Design review of a nanobody against a phage gp6-like head-tail connector protein

The starting design is a nanobody that uses both its CDR loops and its framework to sit against a mostly helical surface of a phage gp6-like head-tail connector protein from Ligilactobacillus. All structures and binding changes here are computed predictions, and none has been checked by measurement.

Target sequence: MEKDDFINSMLTYLHLDDDPETMQELTAIVDGSIATIINGINQSLTYDDLKADNQFIMALRTLVTQTYYDRELANGYSFGFLSYVAPLQAKYSEVGNDDETDS

Starting design: QVQLVESGGGLVQAGGSLRLSCAASGSISSSDVLGWYRQAPGKQRELVAAILSRDRIGYADSVKGRFTLSRDNAKNTVYLQMNSLKPEDTAVYYCNVFRNGSYWGQGTQVTVSS

Computed backbone of the complex, before any changes:
């Protein structure tokens, strides 16, 4: 899913209008959430590297939704978000992770 | 940097119990997520239990009611009490700190024999 398409899908999912202030805030949340996930799996990756992975898209949707409703993150990360990230860490951190190296 | 040391793994009979410990060295902030993961041979690493926020704890469905996650903030240590163990629980168990990156321990082997 292209990044602009993802952002537009979040407007629908969260029942938001596309006014400039809302778009600026949502885009900032999306960008921050992308950085959070990438830093948790492999810092050398970009959105384009991950955009076709449905587990990444679900992790991103989950984190954006949580951040939108809990901007202070008082409840921390959800179990669902962490569950989506776990297989991503195994899949994409293979180069720097000896556990995942085929002997 | 955070270093994690797991301990408490071993061989146990089905129906038995083990308690895993994860001692963290270095600073742990309130935004850090502490959790236990496991990986059986030929399977992907899966989340078992995690402290989500302020004593809110989540569990995988396969371990609910059998495993209990707790922490000792003074010792910077997280515990996983595993009861009613099954052969299917056999795996390497890893402690993880999730922040703007992940920090893993070395893993501790848990083997449940029939």
């Amino acid at each position: 899913m292209e990044k602009d398409d993802f952002i537009n899908s979040m407007l629908t999912y969260l029942h938001l209008d596309d006014d400039p202030e809302t778009m600026q805030e949502l885009t900032a949340i999306v960008d921050g959430s992308i950085a959070t996930i990438i830093n948790g799996i492999n810092q050398s990756l970009t959105y384009d590297d991950l955009k076709a992975d449905n587990q990444f898209i679900m992790a991103l949707r989950t984190l954006v939704t949580q951040t939108y409703y809990d901007r202070e993150l008082a409840n921390g990360y959800s179990f669902g978000f962490l569950s989506y990230v776990a297989p991503l860490q195994a899949k994409y951190s293979e180069v720097g992770n000896d556990d995942e190296t085929d002997s | 940097q955070v270093q994690l040391v797991e301990s408490g793994g071993g061989l146990v009979q089905a129906g038995g119990s083990l308690r895993l410990s994860c001692a963290a060295s270095g600073s742990i902030s309130s935004s850090d997520v502490l959790g236990w993961y496991r990986q059986a041979p030929g399977k992907q690493r899966e989340l078992v239990a995690a402290i989500l926020s302020r004593d809110r704890i989540g569990y995988a469905d396969s371990v609910k009611g059998r495993f209990t996650l707790s922490r000792d903030n003074a010792k910077n240590t997280v515990y996983l009490q595993m009861n009613s163990l099954k052969p299917e629980d056999t795996a390497v168990y890893y402690c993880n700190v999730f922040r703007n990156g992940s920090y893993w321990g070395q893993g501790t082997q848990v083997t449940v024999s029939s």

Numbering runs sequentially along each chain and follows no antibody scheme. The binder's Phe98, in CDR3, lies against target Thr36, Tyr77, Phe81 and Leu82, and its Val33, in CDR1, meets Tyr77 and Leu82. In CDR2, Leu52 rests on target Phe79 and Ser53 hydrogen-bonds to the backbone of Asn75. Framework Tyr37, Gln44, Leu47 and Trp104 cover parts of the target helix from Phe79 to Gln89, and binder Ser102 hydrogen-bonds to Gln89.

In the glycine 101 to valine mutant, predicted recognition of the target is about equal to that of the starting design. This CDR3 glycine grazes target Asn39 and Gly40, and valine also reaches Gln43, but only lightly. The start remains the working design.

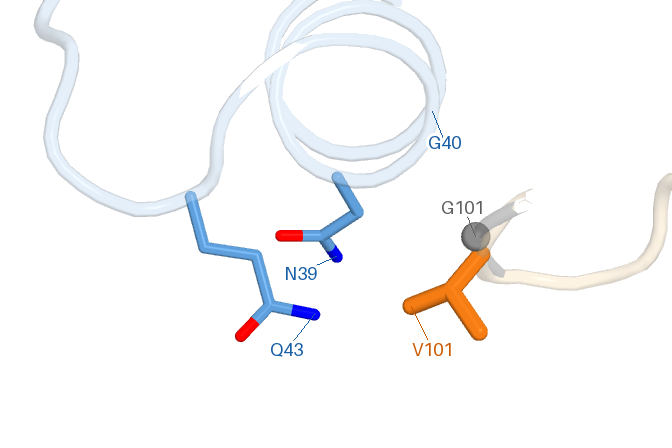
Glycine 101 to valine, with the old residue in gray, the new in orange, and target Asn39, Gly40 and Gln43 in blue. Here and below, any dashes link polar atoms that lie close in one sampled model; the text goes by what most predictions agree on, which may be fewer bonds.

With serine 30 to aspartate and glycine 58 to aspartate, predicted binding stays put. Position 30 in CDR1 has no lasting target contact either way. Asp58 in CDR2 settles against target Phe79, which glycine only brushed, and binder Ser102 gains a hydrogen bond to the target's Gly40 backbone. These additions bring no clear benefit, and neither substitution is kept.

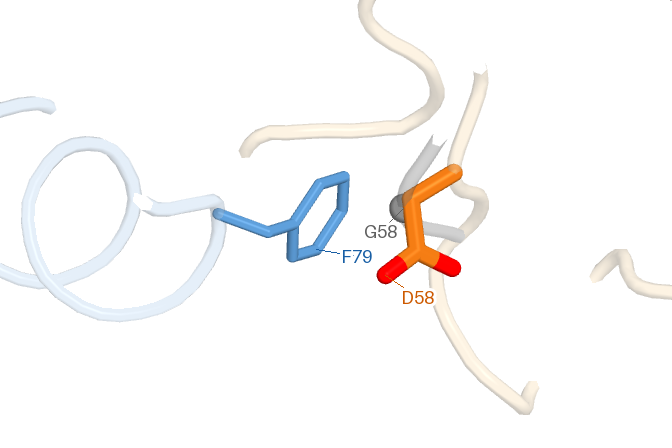
Glycine 58 to aspartate beside target Phe79.

For the threonine replacement of phenylalanine 98, predicted affinity declines. The mutant cannot be placed reliably on the target. A short, polar threonine probably cannot cover the largely hydrophobic patch that the ring occupied, so Phe98 stays.

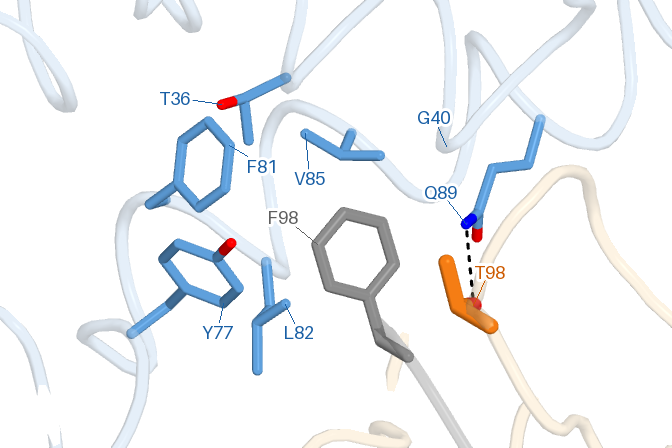
Phenylalanine 98 to threonine, with target Thr36, Tyr77, Phe81 and Leu82.

With phenylalanine 98 to tryptophan, the binder is predicted to grip the target better. The larger ring retains target Thr36, Phe81 and Leu82 and extends to Gly40 and Val85, although Tyr77 drops out in this model. It likely fills the space between the target's helices more fully. This mutant becomes the working design.

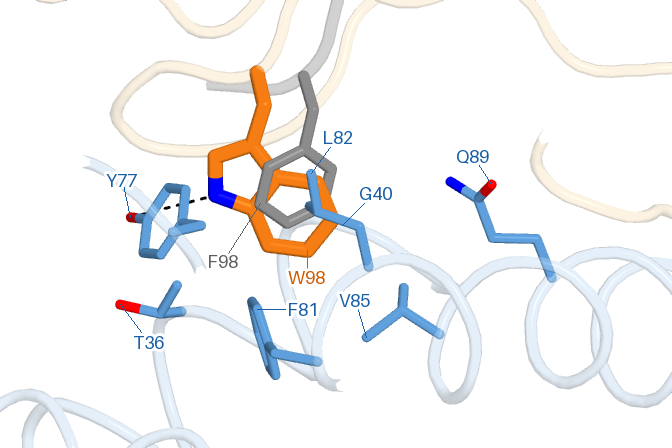
Phenylalanine 98 to tryptophan among target Thr36, Gly40, Tyr77, Phe81, Leu82 and Val85.

Between the working design and a mutant with alanine 50 to tyrosine and arginine 56 to asparagine, the better predicted binder is the working design, by far. These CDR2 residues had only glancing contacts, Ala50 with target Leu82 and Arg56 with Asn75, yet the mutant has no dependable bound model. Tyrosine may be too bulky here, but its effect cannot be separated from that of losing the arginine.

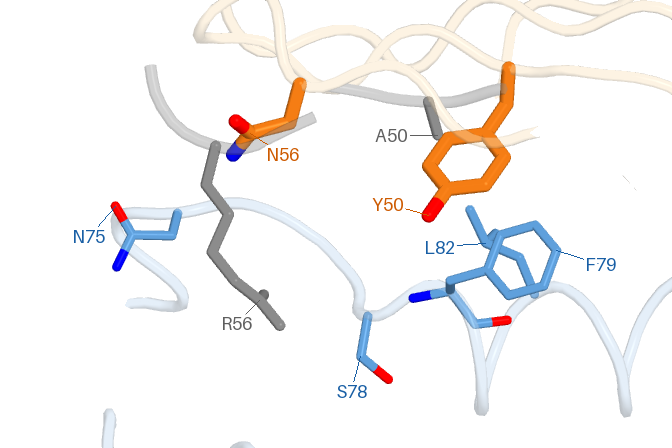
Alanine 50 to tyrosine and arginine 56 to asparagine near target Asn75, Phe79 and Leu82.

After leucine 52 to serine and tryptophan 98 to aspartate, the binder is expected to bind far less readily. The pair removes the leucine from target Phe79 and puts a charge where the tryptophan met Phe81, Leu82 and Val85. Either could explain why no convincing complex emerges, and both are dropped.

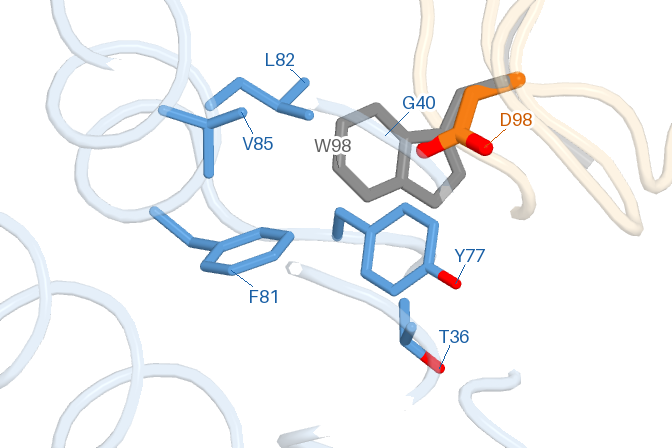
Tryptophan 98 to aspartate, laid onto the earlier design's pose, with target Phe81, Leu82 and Val85.

In the serine 53 to glycine mutant, predicted recognition roughly matches that of the working design. Serine rests on target Asn75, whereas glycine only skims Asn75 and Gly76. The side chain seems to contribute little at this stage, and the working design is unchanged.

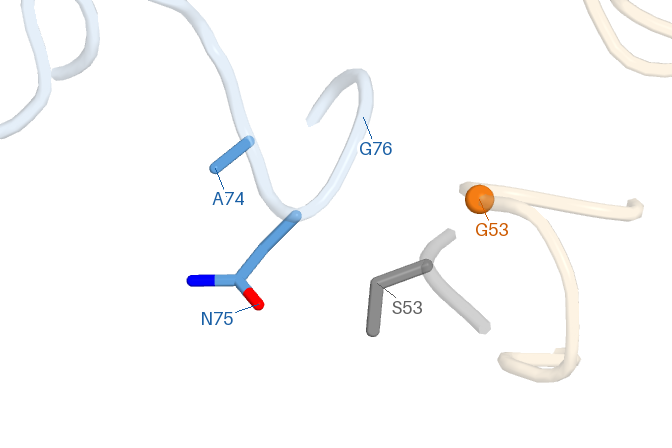
Serine 53 to glycine beside target Ala74, Asn75 and Gly76.

With valine 33 to isoleucine and alanine 50 to arginine, predicted binding goes down sharply. Both enlarge residues near target Leu82, and the bound arrangement becomes uncertain. Crowding is plausible, especially as the earlier pair that enlarged position 50 also fared badly, but neither substitution is tested alone or kept.

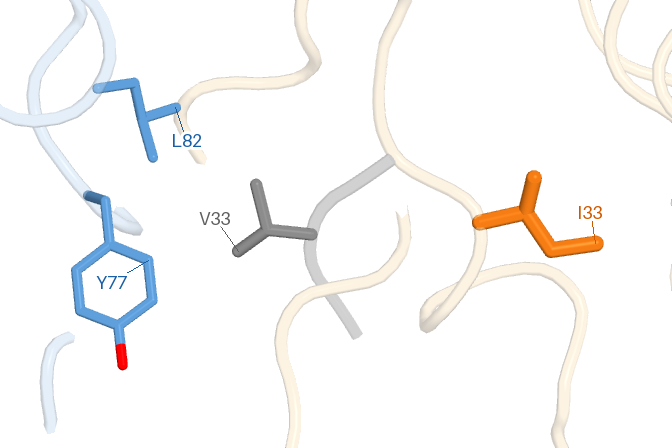
Valine 33 to isoleucine, laid onto the earlier design's pose, with target Tyr77 and Leu82.

For serine 53 to asparagine with serine 102 to leucine, computed affinity declines. Asn53 stays against target Asn75 and hydrogen-bonds to its backbone. Leu102 touches target Gly40 and Gln89 but cannot make serine's hydrogen bond to Gln89. That loss may be the cost, though the pairing leaves it unproven. Both serines stay.

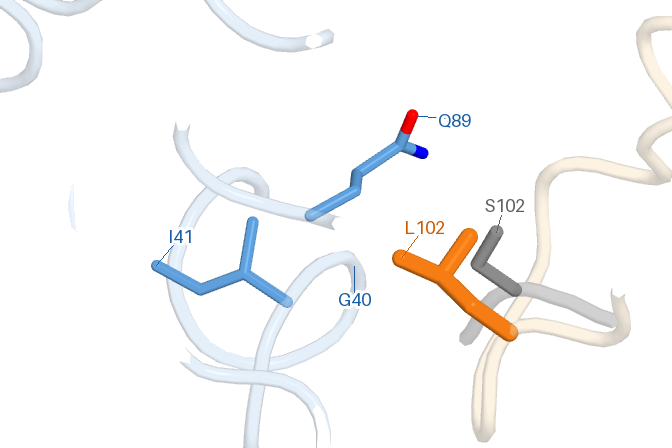
Serine 102 to leucine, with the old binder laid onto the new pose, beside target Gly40, Ile41 and Gln89.

With valine 33 to threonine and glycine 58 to glutamate, the modelled grip is better. Thr33, similar in shape to valine but more polar, keeps target Leu82 and gives up Tyr77. Glu58 lies against target Phe79, presumably through its methylene groups, and binder Ala50 now meets that ring while Leu52 leaves it. The gain cannot be assigned to either substitution, and both enter the working design.

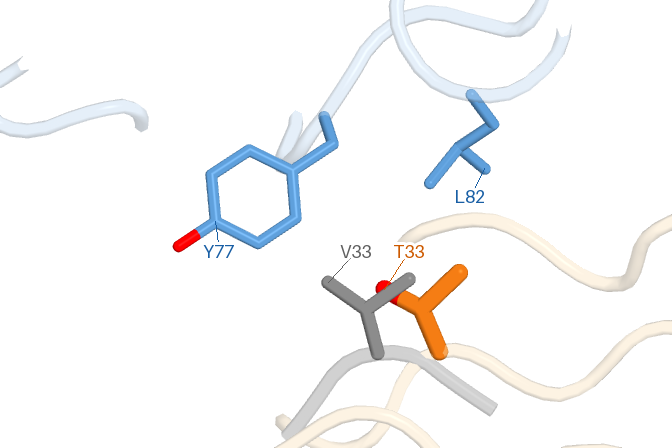
Valine 33 to threonine beside target Tyr77 and Leu82.

Set against a mutant with threonine 33 to valine and tryptophan 98 to phenylalanine, the working design is the better predicted binder and is retained. Position 33 touches target Leu82 either way. Phe98 holds Tyr77, Phe81 and Leu82 but misses Gly40 and Val85, and binder Ser102 also loses Gly40. Binder Leu52 returns to Phe79, apparently without compensating.

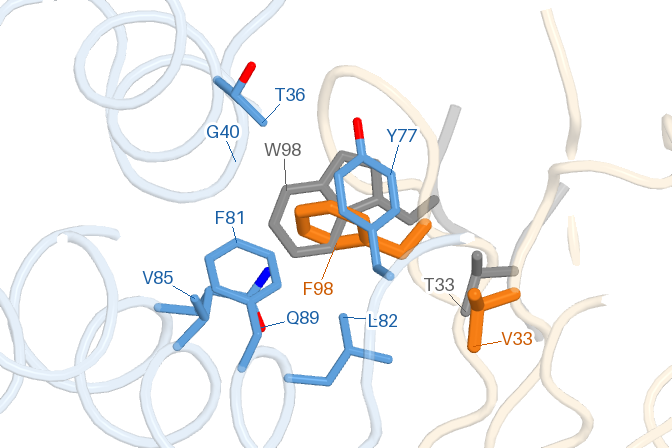
Tryptophan 98 to phenylalanine and threonine 33 to valine, with target Gly40, Tyr77, Phe81, Leu82 and Val85.

Given threonine 33 to arginine and tryptophan 98 to glutamine, the binder is expected to engage the target much less readily. No trustworthy complex is modelled. A long, charged residue beside target Leu82 and a polar amide in place of the ring both seem ill suited to this hydrophobic surface, and neither is carried forward.

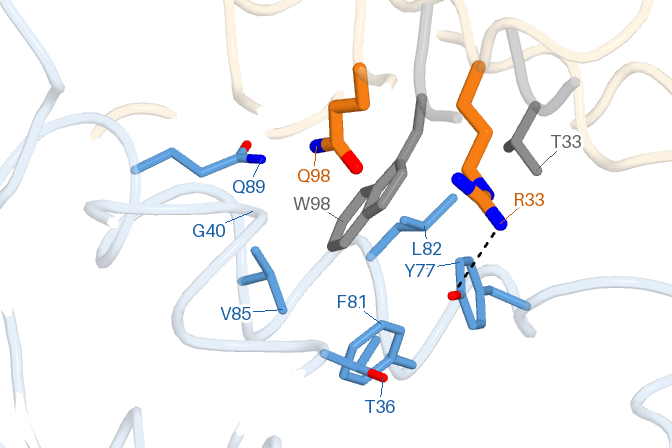
Tryptophan 98 to glutamine and threonine 33 to arginine, with target Tyr77, Phe81, Leu82 and Val85.

In the mutant with tryptophan 98 to phenylalanine alone, predicted recognition is poorer. The smaller ring picks up target Thr36 but again misses Gly40 and Val85. Binder Leu52 regains Phe79, while Arg56 loses a hydrogen bond to the target's Asn75 backbone. This isolates the advantage of tryptophan alongside Thr33, and Trp98 stays.

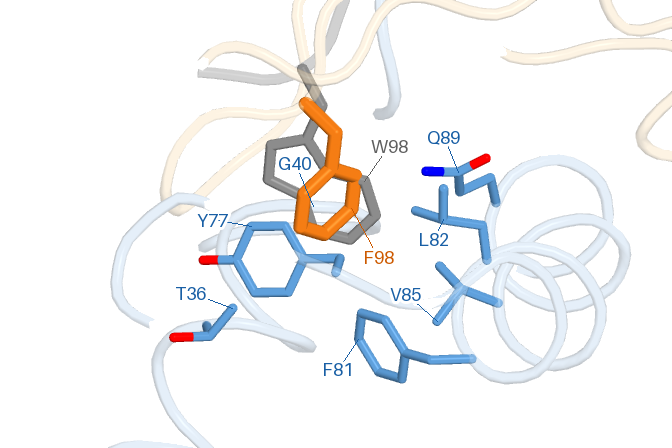
Tryptophan 98 to phenylalanine among target Thr36, Gly40, Tyr77, Phe81, Leu82 and Val85.

With leucine 34 to valine, predicted binding stays put. Neither residue at this CDR1 position has a persistent target contact. Elsewhere, binder Arg54 gains a hydrogen bond to the target's Ala74 backbone and Ser53 eases off Asn75, changes that may offset each other. The working design keeps Leu34.

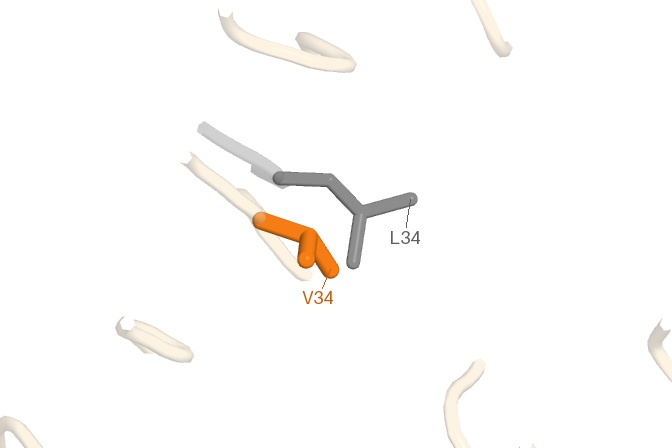
Leucine 34 to valine, with no target residue close enough to be drawn.

For threonine 33 to asparagine with tryptophan 98 to phenylalanine, predicted affinity holds steady. Asn33 touches target Tyr77 as well as Leu82, and this time Phe98 reaches Gly40 and Val85. Binder Ser102 trades Gly40 and its Gln89 hydrogen bond for contact with Ser93, and Arg45 leaves target Ala90. Since phenylalanine alone fares worse, asparagine appears to compensate, perhaps by changing how the ring sits. The working design stands.

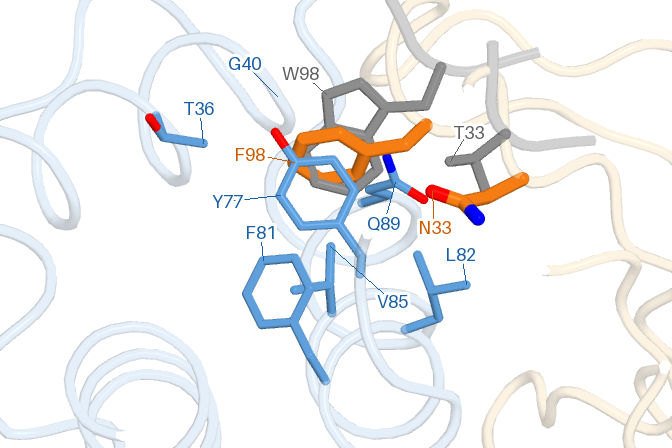
Tryptophan 98 to phenylalanine and threonine 33 to asparagine, with target Gly40, Tyr77, Phe81, Leu82 and Val85.

With arginine 54 to tryptophan and tryptophan 98 to valine, the predicted grip is far worse, and the binder finds no well-defined placement. Arg54 in CDR2 only grazed target Ala74 and Asn75, so the loss of the large ring at 98 is the likelier cause, though it is not isolated. Neither substitution is kept.

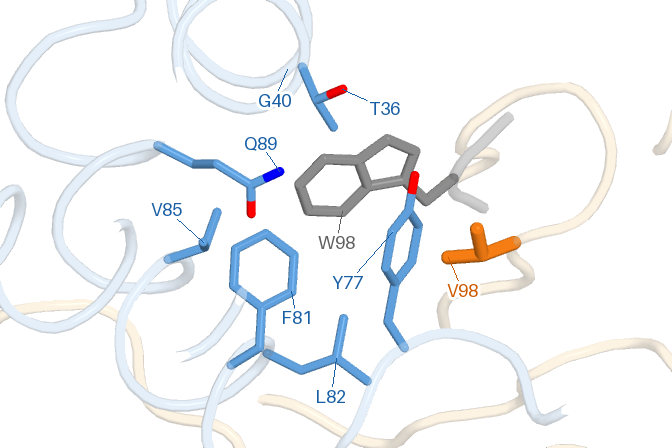
Tryptophan 98 to valine, with target Gly40, Tyr77, Phe81, Leu82 and Val85.

Between the working design and a mutant with leucine 34 to valine and glycine 101 to valine, the better predicted binder is the mutant, and both substitutions are kept. Val34 remains clear of the target. Val101 sits against target Asn39 and Gln43, where glycine only brushed Asn39, and binder Ser102 gains a hydrogen bond to the target's Gly40 backbone. Each substitution made little difference alone, Val101 in the starting design, so the benefit may depend on their pairing or on the earlier changes.

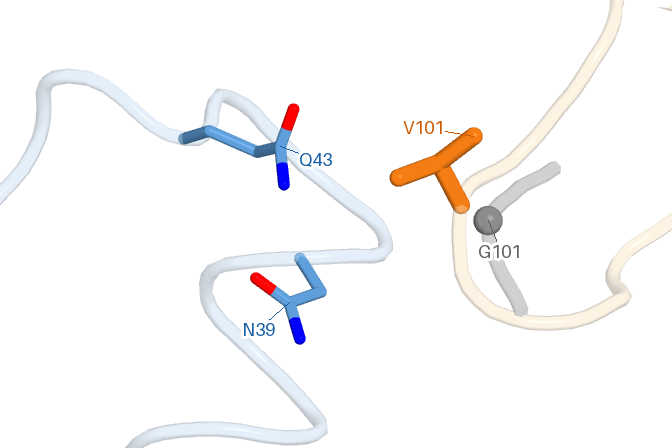
Glycine 101 to valine beside target Asn39 and Gln43.

That mutant is the best design overall, differing from the start at Thr33, Val34, Glu58, Trp98 and Val101. It is predicted to bind far better than the starting design, although its interface is modelled with only moderate confidence.

Final design: QVQLVESGGGLVQAGGSLRLSCAASGSISSSDTVGWYRQAPGKQRELVAAILSRDRIEYADSVKGRFTLSRDNAKNTVYLQMNSLKPEDTAVYYCNVWRNVSYWGQGTQVTVSS

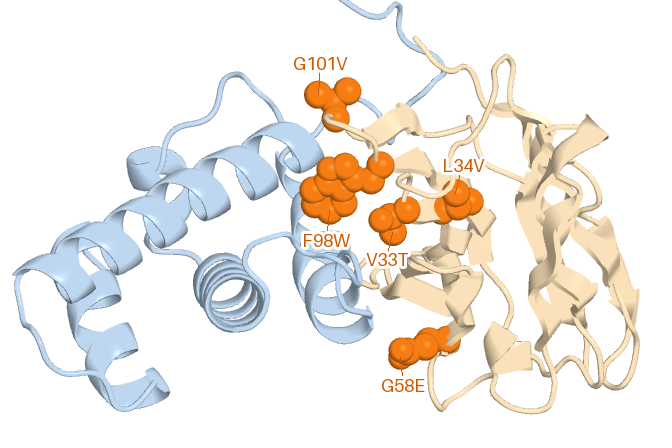
The whole final complex, with the target in pale blue, the binder in pale orange, and side chains that differ from the start as orange spheres.

For this target, the predictions chiefly favor a large aromatic side chain at binder position 98, spanning target Thr36, Gly40, Tyr77, Phe81, Leu82 and Val85. Tryptophan is preferred, and phenylalanine keeps pace only alongside Asn33. Position 33 appears to suit a compact polar residue against target Leu82, while binder Ala50, Glu58 and the untested framework Leu47 cover target Phe79. Around the edge, the favored design has Ser53 and Arg56 hydrogen-bonding to the target's Asn75 backbone, Val101 against Asn39 and Gln43, accompanied by Val34 away from the interface, and a small polar Ser102 bonding to Gly40 and Gln89.

The predictions argue most clearly against a nonaromatic residue at 98. They also caution against bulk at 50, arginine at 33 and leucine at 102, though each of those was tried only together with another substitution.